# Nanobody variants against major tail protein V

The target is major tail protein V from Gammaproteobacteria.

Target sequence: MFRGWVSSIGKAVTAKEVITRTVKVTNVGRPSMAEDRSTVTAATGMTVTPASASVVKGQSTTLTVAFQPEGVTDKSFRAVSSDKTKATVSVSGMTITVNGVAAGKVNIPVVSGNGEFAAVAEITVTAS

Starting nanobody, numbered sequentially rather than by an antibody scheme: EVQLVESGGGLVQAGGSLRLSCAASGFTDSNRIMGWYRQAPGKQRVVVASIWPGDTTIYPDSVKGRFTISRDNAKNTVYLQMNSLKPEDTAVYYCAKWVYGGTYRAHWGQGTQVTVSS

Folding the sequences together gives this model.
């Protein structure tokens, strides 16, 4: 049996070096699905989609973090930009917003809160 | 066979310093994503530091400025320099290496105890 962290994380901090941690209070579903709250669905993977994207400087694009399978209890993660002079990131929910700053390539490392999974997206920032 | 071996834990007074080491062996992948997590009694395992290709690092605010992750790729070793230690830093510290196999999954060391006394 696997037990994850049950807490609510809901903070997005806009800054190129800031890591957003989402704290989530895990609850069981509807009354007909209000079975035991000690049940933890452990992730078998974490993905960031798309795995690569382009953004024009001065514009933004988004990446989506997903845990597998659906219904995973602990969906917390941290994300950073490998070069904040090229692109900055902010997180809201399961969405990473990537803001293009200057032309170049940059990686967006993502690690799950409990550390079991990691992912990387590649962002190309273009001049136009 | 893959292996992560931590060392450098121990008992230290508040305000003191420790340096942890983690030697990795048996890994055939070229990825160099490694890190440190800690687990206090009765608590969940939480991030302390991770280091990524190009030496991008991730730290939670609770240790930022006090802890520094670094590595020696020639020795397949990652380090955690811990300064200005506080009693709340008391935990078992685990080394992690993330390996790709459809997704990146962590391999964990056995852990090393760090105890900070007031």
């Amino acid at each position: 049996m696997f037990r994850g962290w049950v807490s609510s994380i809901g903070k997005a901090v806009t800054a190129k070096e800031v890591i957003t941690r989402t704290v989530k209070v895990t609850n069981v579903g509807r009354p007909s699905m209000a079975e035991d709250r000690s049940t933890v669905t452990a992730a078998t993977g974490m993905t960031v989609t798309p795995a690569s994207a382009s953004v024009v400087k001065g514009q933004s694009t988004t990446l989506t973090v997903a845990f597998q399978p659906e219904g995973v209890t602990d969906k917390s993660f941290r994300a950073v930009s490998s070069d904040k002079t090229k692109a900055t990131v902010s997180v809201s929910g399961m969405t990473i917003t990537v803001n293009g700053v200057a032309a170049g390539k940059v990686n967006i490392p993502v690690v799950s809160g409990n550390g079991e999974f990691a992912a990387v997206a590649e962002i190309t920032v273009t001049a136009s | 066979e893959v292996q992560l071996v931590e060392s450098g834990g121990g008992l230290v007074q508040a305000g003191g310093s420790l340096r942890l080491s983690c030697a990795a062996s048996g890994f055939t992948d070229s990825n160099r994503i490694m890190g440190w997590y800690r687990q206090a009694p009765g608590k969940q395992r939480v991030v302390v530091a991770s280091i990524w290709p190009g030496d991008t690092t991730i730290y939670p605010d609770s240790v930022k400025g006090r802890f520094t992750i670094s590595r020696d790729n020639a020795k397949n070793t990652v380090y955690l320099q811990m300064n200005s230690l506080k009693p709340e830093d008391t935990a078992v510290y685990y080394c992690a290496k993330w390996v790709y196999g459809g997704t990146y999954r962590a391999h964990w060391g056995q852990g090393t105890q760090v105890t900070v006394s007031s």

All structures and binding outcomes here are computed predictions, and none comes from an experiment.

## Y104R

Binder Y104, in CDR3, rests against target A118 and shares a backbone-to-backbone hydrogen bond with it. As a result of Y104R, much of the predicted affinity toward the target is lost, and the starting design remains the running best.

The variant cannot be placed reliably on the target. Arginine retains the same backbone groups, so the likely problem is a flexible, charged side chain replacing a ring beside a small nonpolar residue.

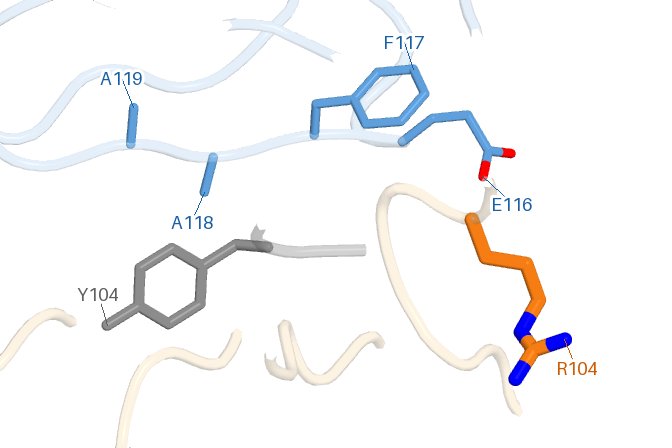
Y104R is overlaid on the earlier pose near target E116, F117, A118 and A119, with the old side chain gray, the new one orange and target residues blue. In every panel, a dashed line is a polar contact in that particular model; the text counts only contacts that most of the models share.

## T56Y/W98R

Binder T56, in CDR2, touches target S82. In CDR3, W98 lies against target V111, G115, F117 and A118 and hydrogen bonds to the G115 backbone. With T56Y/W98R introduced, the modelled affinity falls sharply.

No dependable binding arrangement emerges. A charge on the largely nonpolar patch under W98 is a plausible cause, although the added bulk at binder position 56 may also contribute.

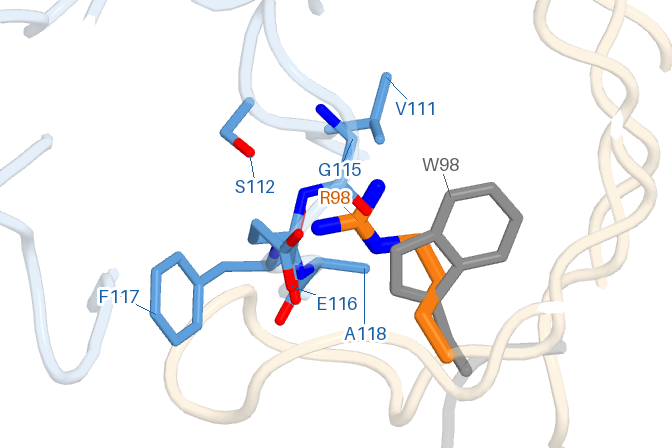
W98R is overlaid on the earlier pose beside target V111, G115, F117 and A118.

## T103Y

Binder T103, in CDR3, hydrogen bonds to the backbone of target M46. Once T103Y is made, binding is expected to increase, and this design becomes the running best.

Y103 trades the hydrogen bond for contact with target G45, M46, T47 and F117. The binder shifts, and target V111 now meets binder W52 instead of W98. The ring probably helps by spanning two target strands, covering more surface than threonine can reach.

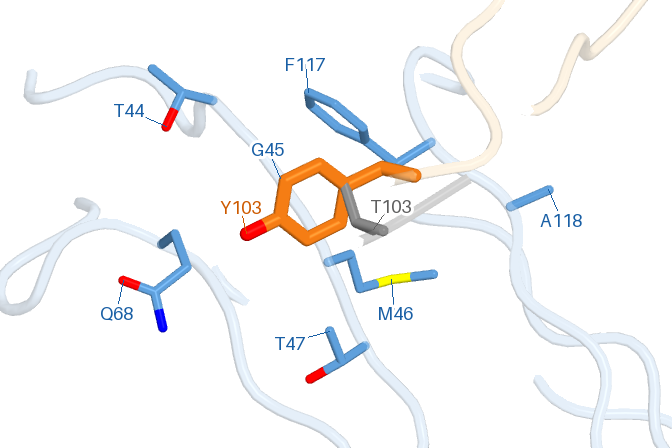
T103Y is shown with target G45, M46, T47 and F117.

## Y104R/A106L

Binder Y104 and A106, both in CDR3, touch target A118 and E116 respectively, each forming a hydrogen bond between backbones. As a result of Y104R/A106L, a large share of the predicted affinity is lost.

The modelled complex is too uncertain to define new contacts. Y104R alone has a similar effect on the starting design and could explain the loss, leaving the effect of A106L unknown.

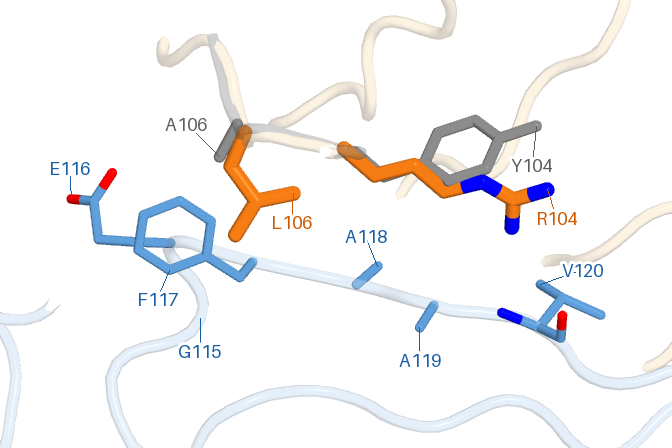
Y104R/A106L is overlaid on the earlier pose along target G115 through V120.

## Y104W

This swap puts a larger aromatic residue at binder position 104, where tyrosine lies on target A118 and pairs with its backbone. With Y104W introduced, the computed affinity falls far below that of the running best.

The variant has no trustworthy placement on the target. Aromatic character alone appears insufficient here, perhaps because the wider indole cannot fit while the backbones stay paired.

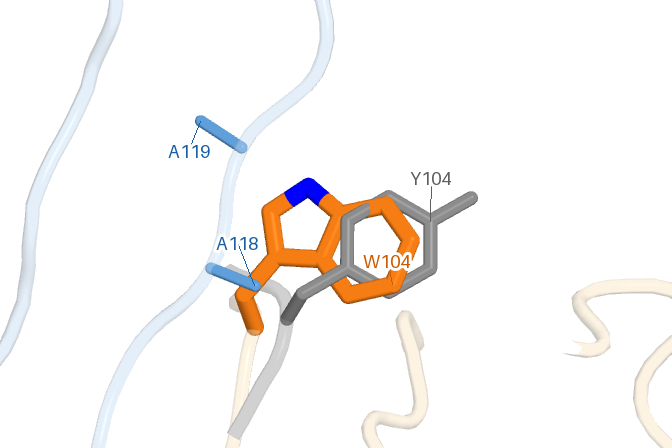
Y104W is overlaid on the earlier pose next to target A118 and A119.

## P53V

Binder P53, in CDR2, only grazes target N107. For the P53V variant, binding is expected to decrease relative to the running best.

V53 makes no lasting target contact. As the binder moves, its R105 gains a salt bridge to target E116, while its W108 loses a hydrogen bond to the same residue. These contacts do not clearly explain the decline; a change in loop shape is one possibility.

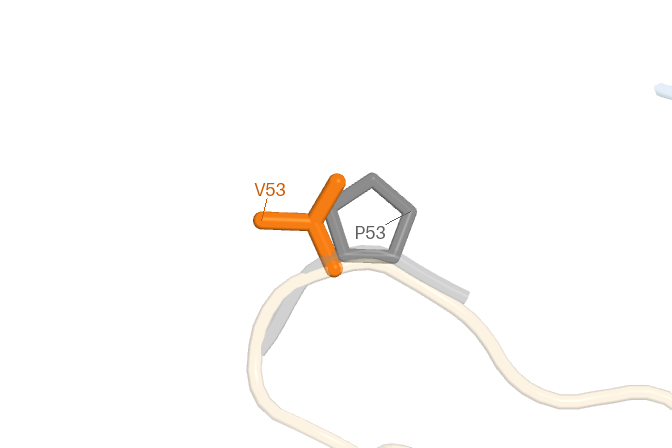
P53V is shown with the old binder overlaid on the new pose and no target residue near enough to draw.

## R105F

Binder R105, in CDR3, leans on target F117. As a result of R105F, predicted affinity drops steeply.

No reliable complex is obtained, even though phenylalanine might seem a natural partner for F117. The rigid ring may lack the reach of arginine, and it removes a positive charge near target E116.

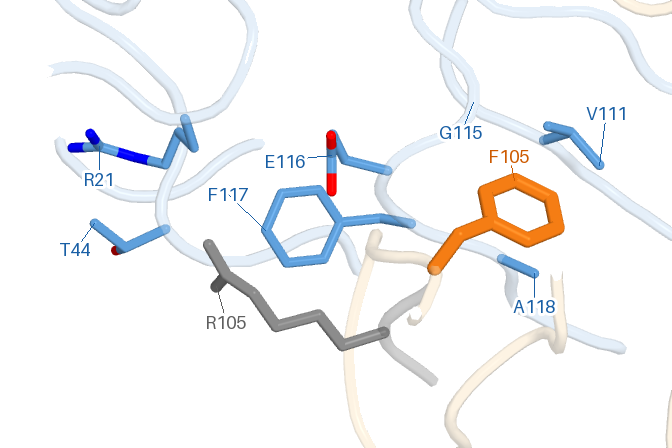
R105F is overlaid on the earlier pose near target G115, E116, F117 and A118.

## R105I

Here a branched aliphatic residue replaces binder R105 and its contact with target F117. With R105I introduced, the modelled affinity falls.

I105 has no persistent partner, the binder repositions, and its Y103 loses contact with target M46. Together with R105F, this suggests that hydrophobicity cannot substitute for the length and charge of arginine.

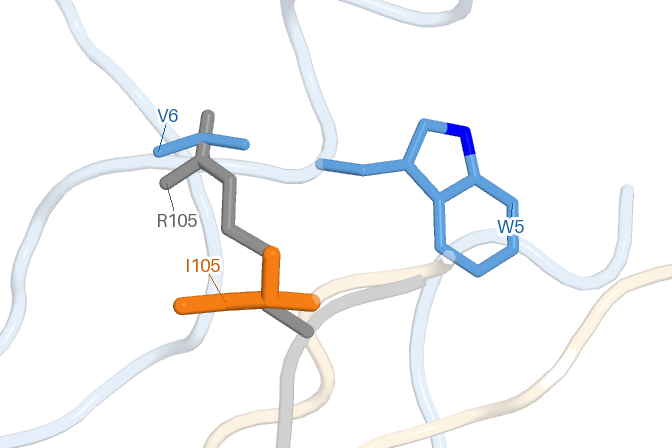
R105I is shown with target W5 and V6, with the old binder overlaid on the new pose.

## W52Y

Binder W52, in CDR2, covers target P109, V111 and A118. Once W52Y is made, binding is expected to decrease relative to the running best.

Y52 keeps only P109 of these partners and adds a hydrogen bond to the backbone of target V110. In the shifted complex, binder W98 regains target V111. The new hydrogen bond apparently does not repay the reduced nonpolar contact or the cost of burying a hydroxyl.

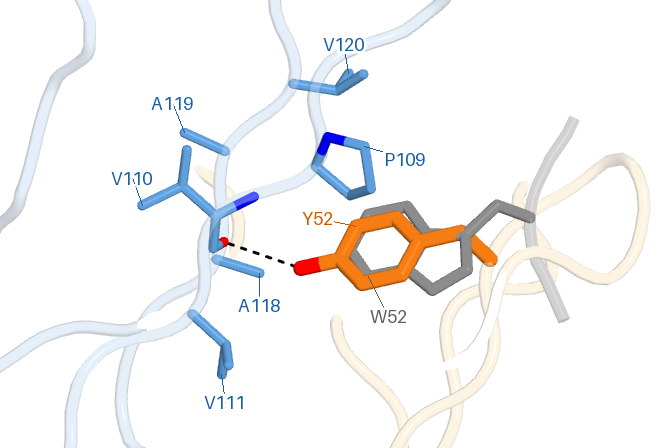
W52Y is shown with target P109, V110, V111 and A118.

## W98Y

Binder W98 hydrogen bonds to the backbone of target G115 and sits against G115, F117 and A118. As a result of W98Y, predicted affinity is gained, and the swap joins T103Y in the running best.

Y98 preserves all of these interactions. The binder settles differently, so that its T56 reaches target P109 and its R105 forms a salt bridge with target E116, while its W52 leaves target V111. The smaller ring may do the same local job while letting other residues fit better.

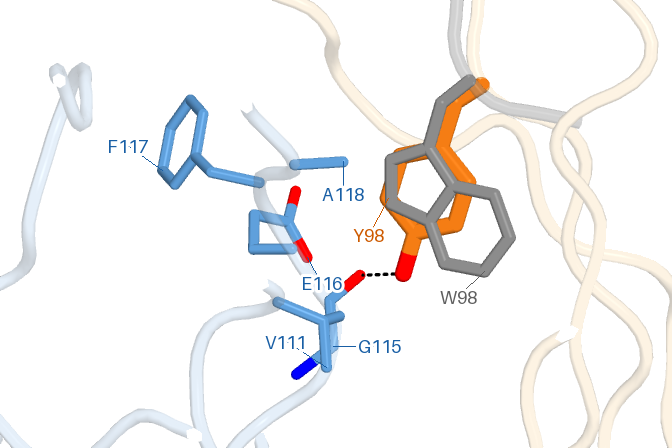
W98Y is shown with target V111, G115, E116, F117 and A118.

## T56R/I58Y

In CDR2, binder T56 touches target S82 and P109, and binder I58 nestles among target R78, V80, P109 and V111. With T56R/I58Y introduced, the computed affinity falls.

R56 merely brushes target S82 and N107, and Y58 scarcely reaches target V80. The binder shifts and loses the salt bridge from R105, along with contacts from Y37 to target N114 and from W52 to target V110. The larger side chains probably fit poorly, but their effects cannot be separated.

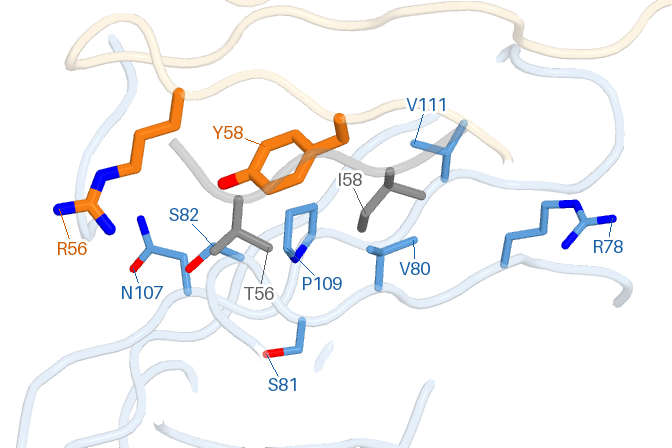
T56R/I58Y is shown with target R78, V80, S82, N107, P109 and V111.

## W52F/P53D

In the running best, binder W52 contacts target P109, V110, A118 and A119, whereas its neighbor P53 has no stable partner. With W52F/P53D, binding is expected to increase, and both swaps are carried forward.

F52 lies on target P109, A118 and V120, and D53 makes no sustained contact. Binder I58 gains target V110; at target E116, binder R105 adds packing and W108 loses its hydrogen bond. A compact ring without a hydroxyl plausibly suits this nonpolar patch, but D53 could act through the loop, so neither swap earns sole credit.

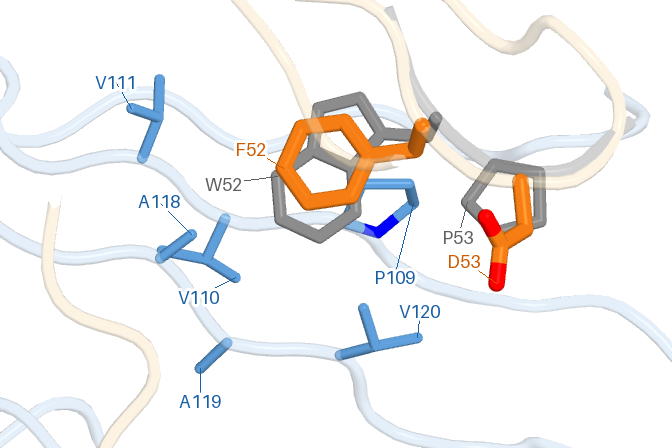
W52F/P53D is shown near target P109, V110, A118 and V120, with the old binder overlaid on the new pose.

## T56N

Binder T56 sits against both S82 and P109 of the target. As a result of T56N, predicted affinity is lost relative to the running best.

N56 retains S82 but no longer reaches P109. The methyl group of threonine probably offers the proline ring a better surface than a polar amide does.

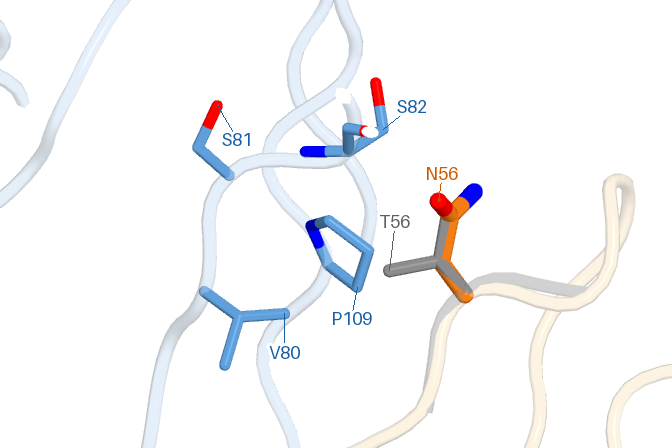
T56N is shown with target V80, S81, S82 and P109.

## I58F

Binder I58 now contacts target R78, V80, P109, V110 and V111. With I58F introduced, the modelled affinity falls.

F58 keeps only R78 and V80, and the binder moves. Its F52 exchanges target A118 and V120 for V111, and its T56 loses target P109, although framework V47 and W108 gain interactions with target R78 and E116 respectively. As T56R/I58Y also suggests, this site seems to suit a branched aliphatic group better than a ring.

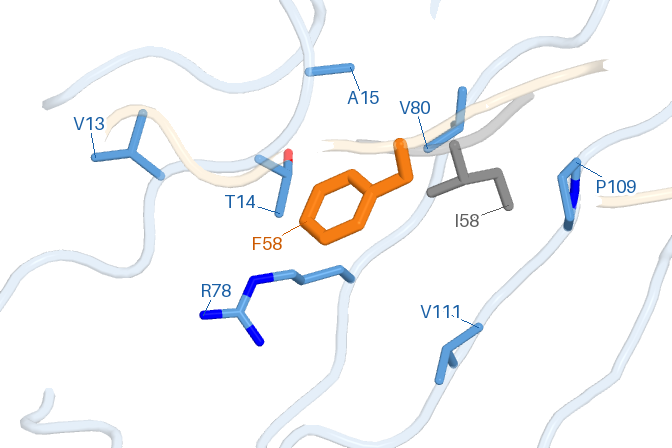
I58F is shown with target R78, V80, P109 and V111.

## Y104D

This swap places a short acidic residue where binder Y104 touches target A118 and bonds to its backbone. Once Y104D is made, binding is expected to decrease greatly.

D104 holds no steady contact, and in the displaced binder Y103 loses target G45, M46 and F117. Since arginine and tryptophan also fare poorly, tyrosine may be what holds this part of CDR3 in register with the target strand.

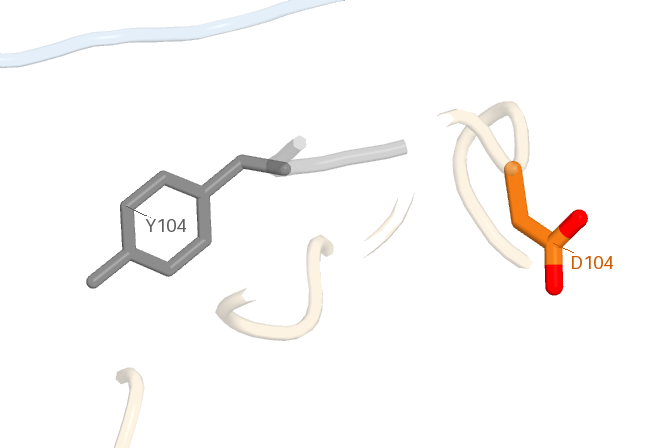
Y104D is shown with the old binder overlaid on the new pose and no target residue within drawing range.

## F52L/T56S

Binder F52 covers target P109, A118 and V120, while binder T56 meets target S82 and P109. As a result of F52L/T56S, much of the computed affinity is lost.

L52 reaches only P109, and S56 just skims S82. Binder I58 also loses target R78, V110 and V111, though W108 recovers its hydrogen bond to target E116. Both swaps remove nonpolar surface, which likely loosens CDR2 as a whole; their individual shares are unknown.

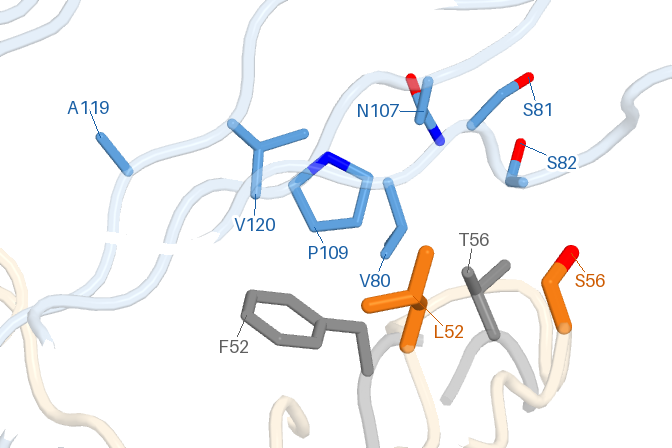
F52L/T56S is shown with target S82, N107, P109 and V120.

## Y103V/R105H

Binder Y103 spans target G45, M46, T47 and F117. Binder R105 lies along target E116 and F117, forming a salt bridge with the former. With Y103V/R105H introduced, the predicted affinity falls.

Each new residue touches only F117. Binder W108 gains packing and a hydrogen bond with target E116, while I58 loses target V110. Reduced reach at position 103 and the missing salt bridge are both plausible causes.

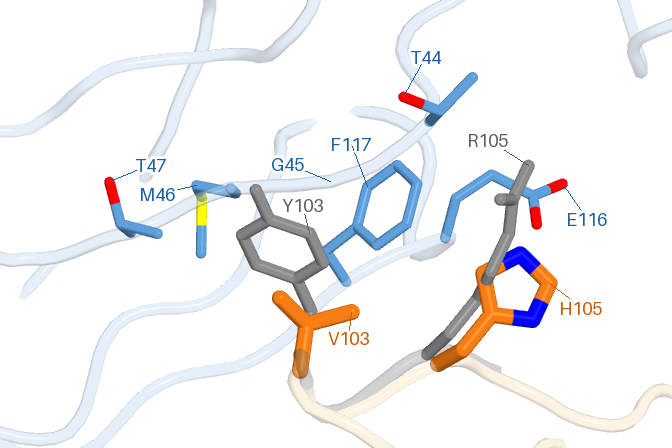
Y103V/R105H is shown near target G45, M46, T47, E116 and F117, with the old binder overlaid on the new pose.

## W52F/P53D/W98Y/T103Y

The best design overall carries W52F/P53D/W98Y/T103Y. It is predicted to bind far better than the starting nanobody, and its interface is modelled with confidence.

Final sequence: EVQLVESGGGLVQAGGSLRLSCAASGFTDSNRIMGWYRQAPGKQRVVVASIFDGDTTIYPDSVKGRFTISRDNAKNTVYLQMNSLKPEDTAVYYCAKYVYGGYYRAHWGQGTQVTVSS

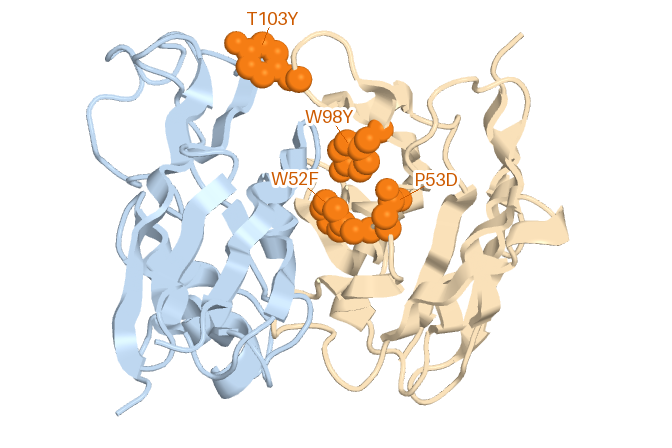
The whole complex shows the target in pale blue and the binder in pale orange, with side chains that differ from the start as orange spheres.

## What the target wants from a binder

The predictions favor a CDR3 that runs along target G115 through A118, with binder Y104 and A106 providing backbone hydrogen bonds. Tyrosine is preferred at binder position 98, where it bonds to target G115, at 103, where it links target G45 through T47 with F117, and at 104. Arginine at 105 supplies both packing on target F117 and a salt bridge to E116.

In CDR2, the predictions favor closely fitted nonpolar contact around target P109: phenylalanine at binder position 52 (introduced together with D53), threonine at 56 and isoleucine at 58. The framework completes the interface, with binder R45 forming a salt bridge to target E116, V47 meeting target V111 and G113, and P60 resting on target R78.

The predictions disfavor charged or larger residues at binder position 104, hydrophobic replacements at 105, aromatic rings at 58, tyrosine at 52, valine at 53, asparagine at 56, and shrinking 52 and 56 together.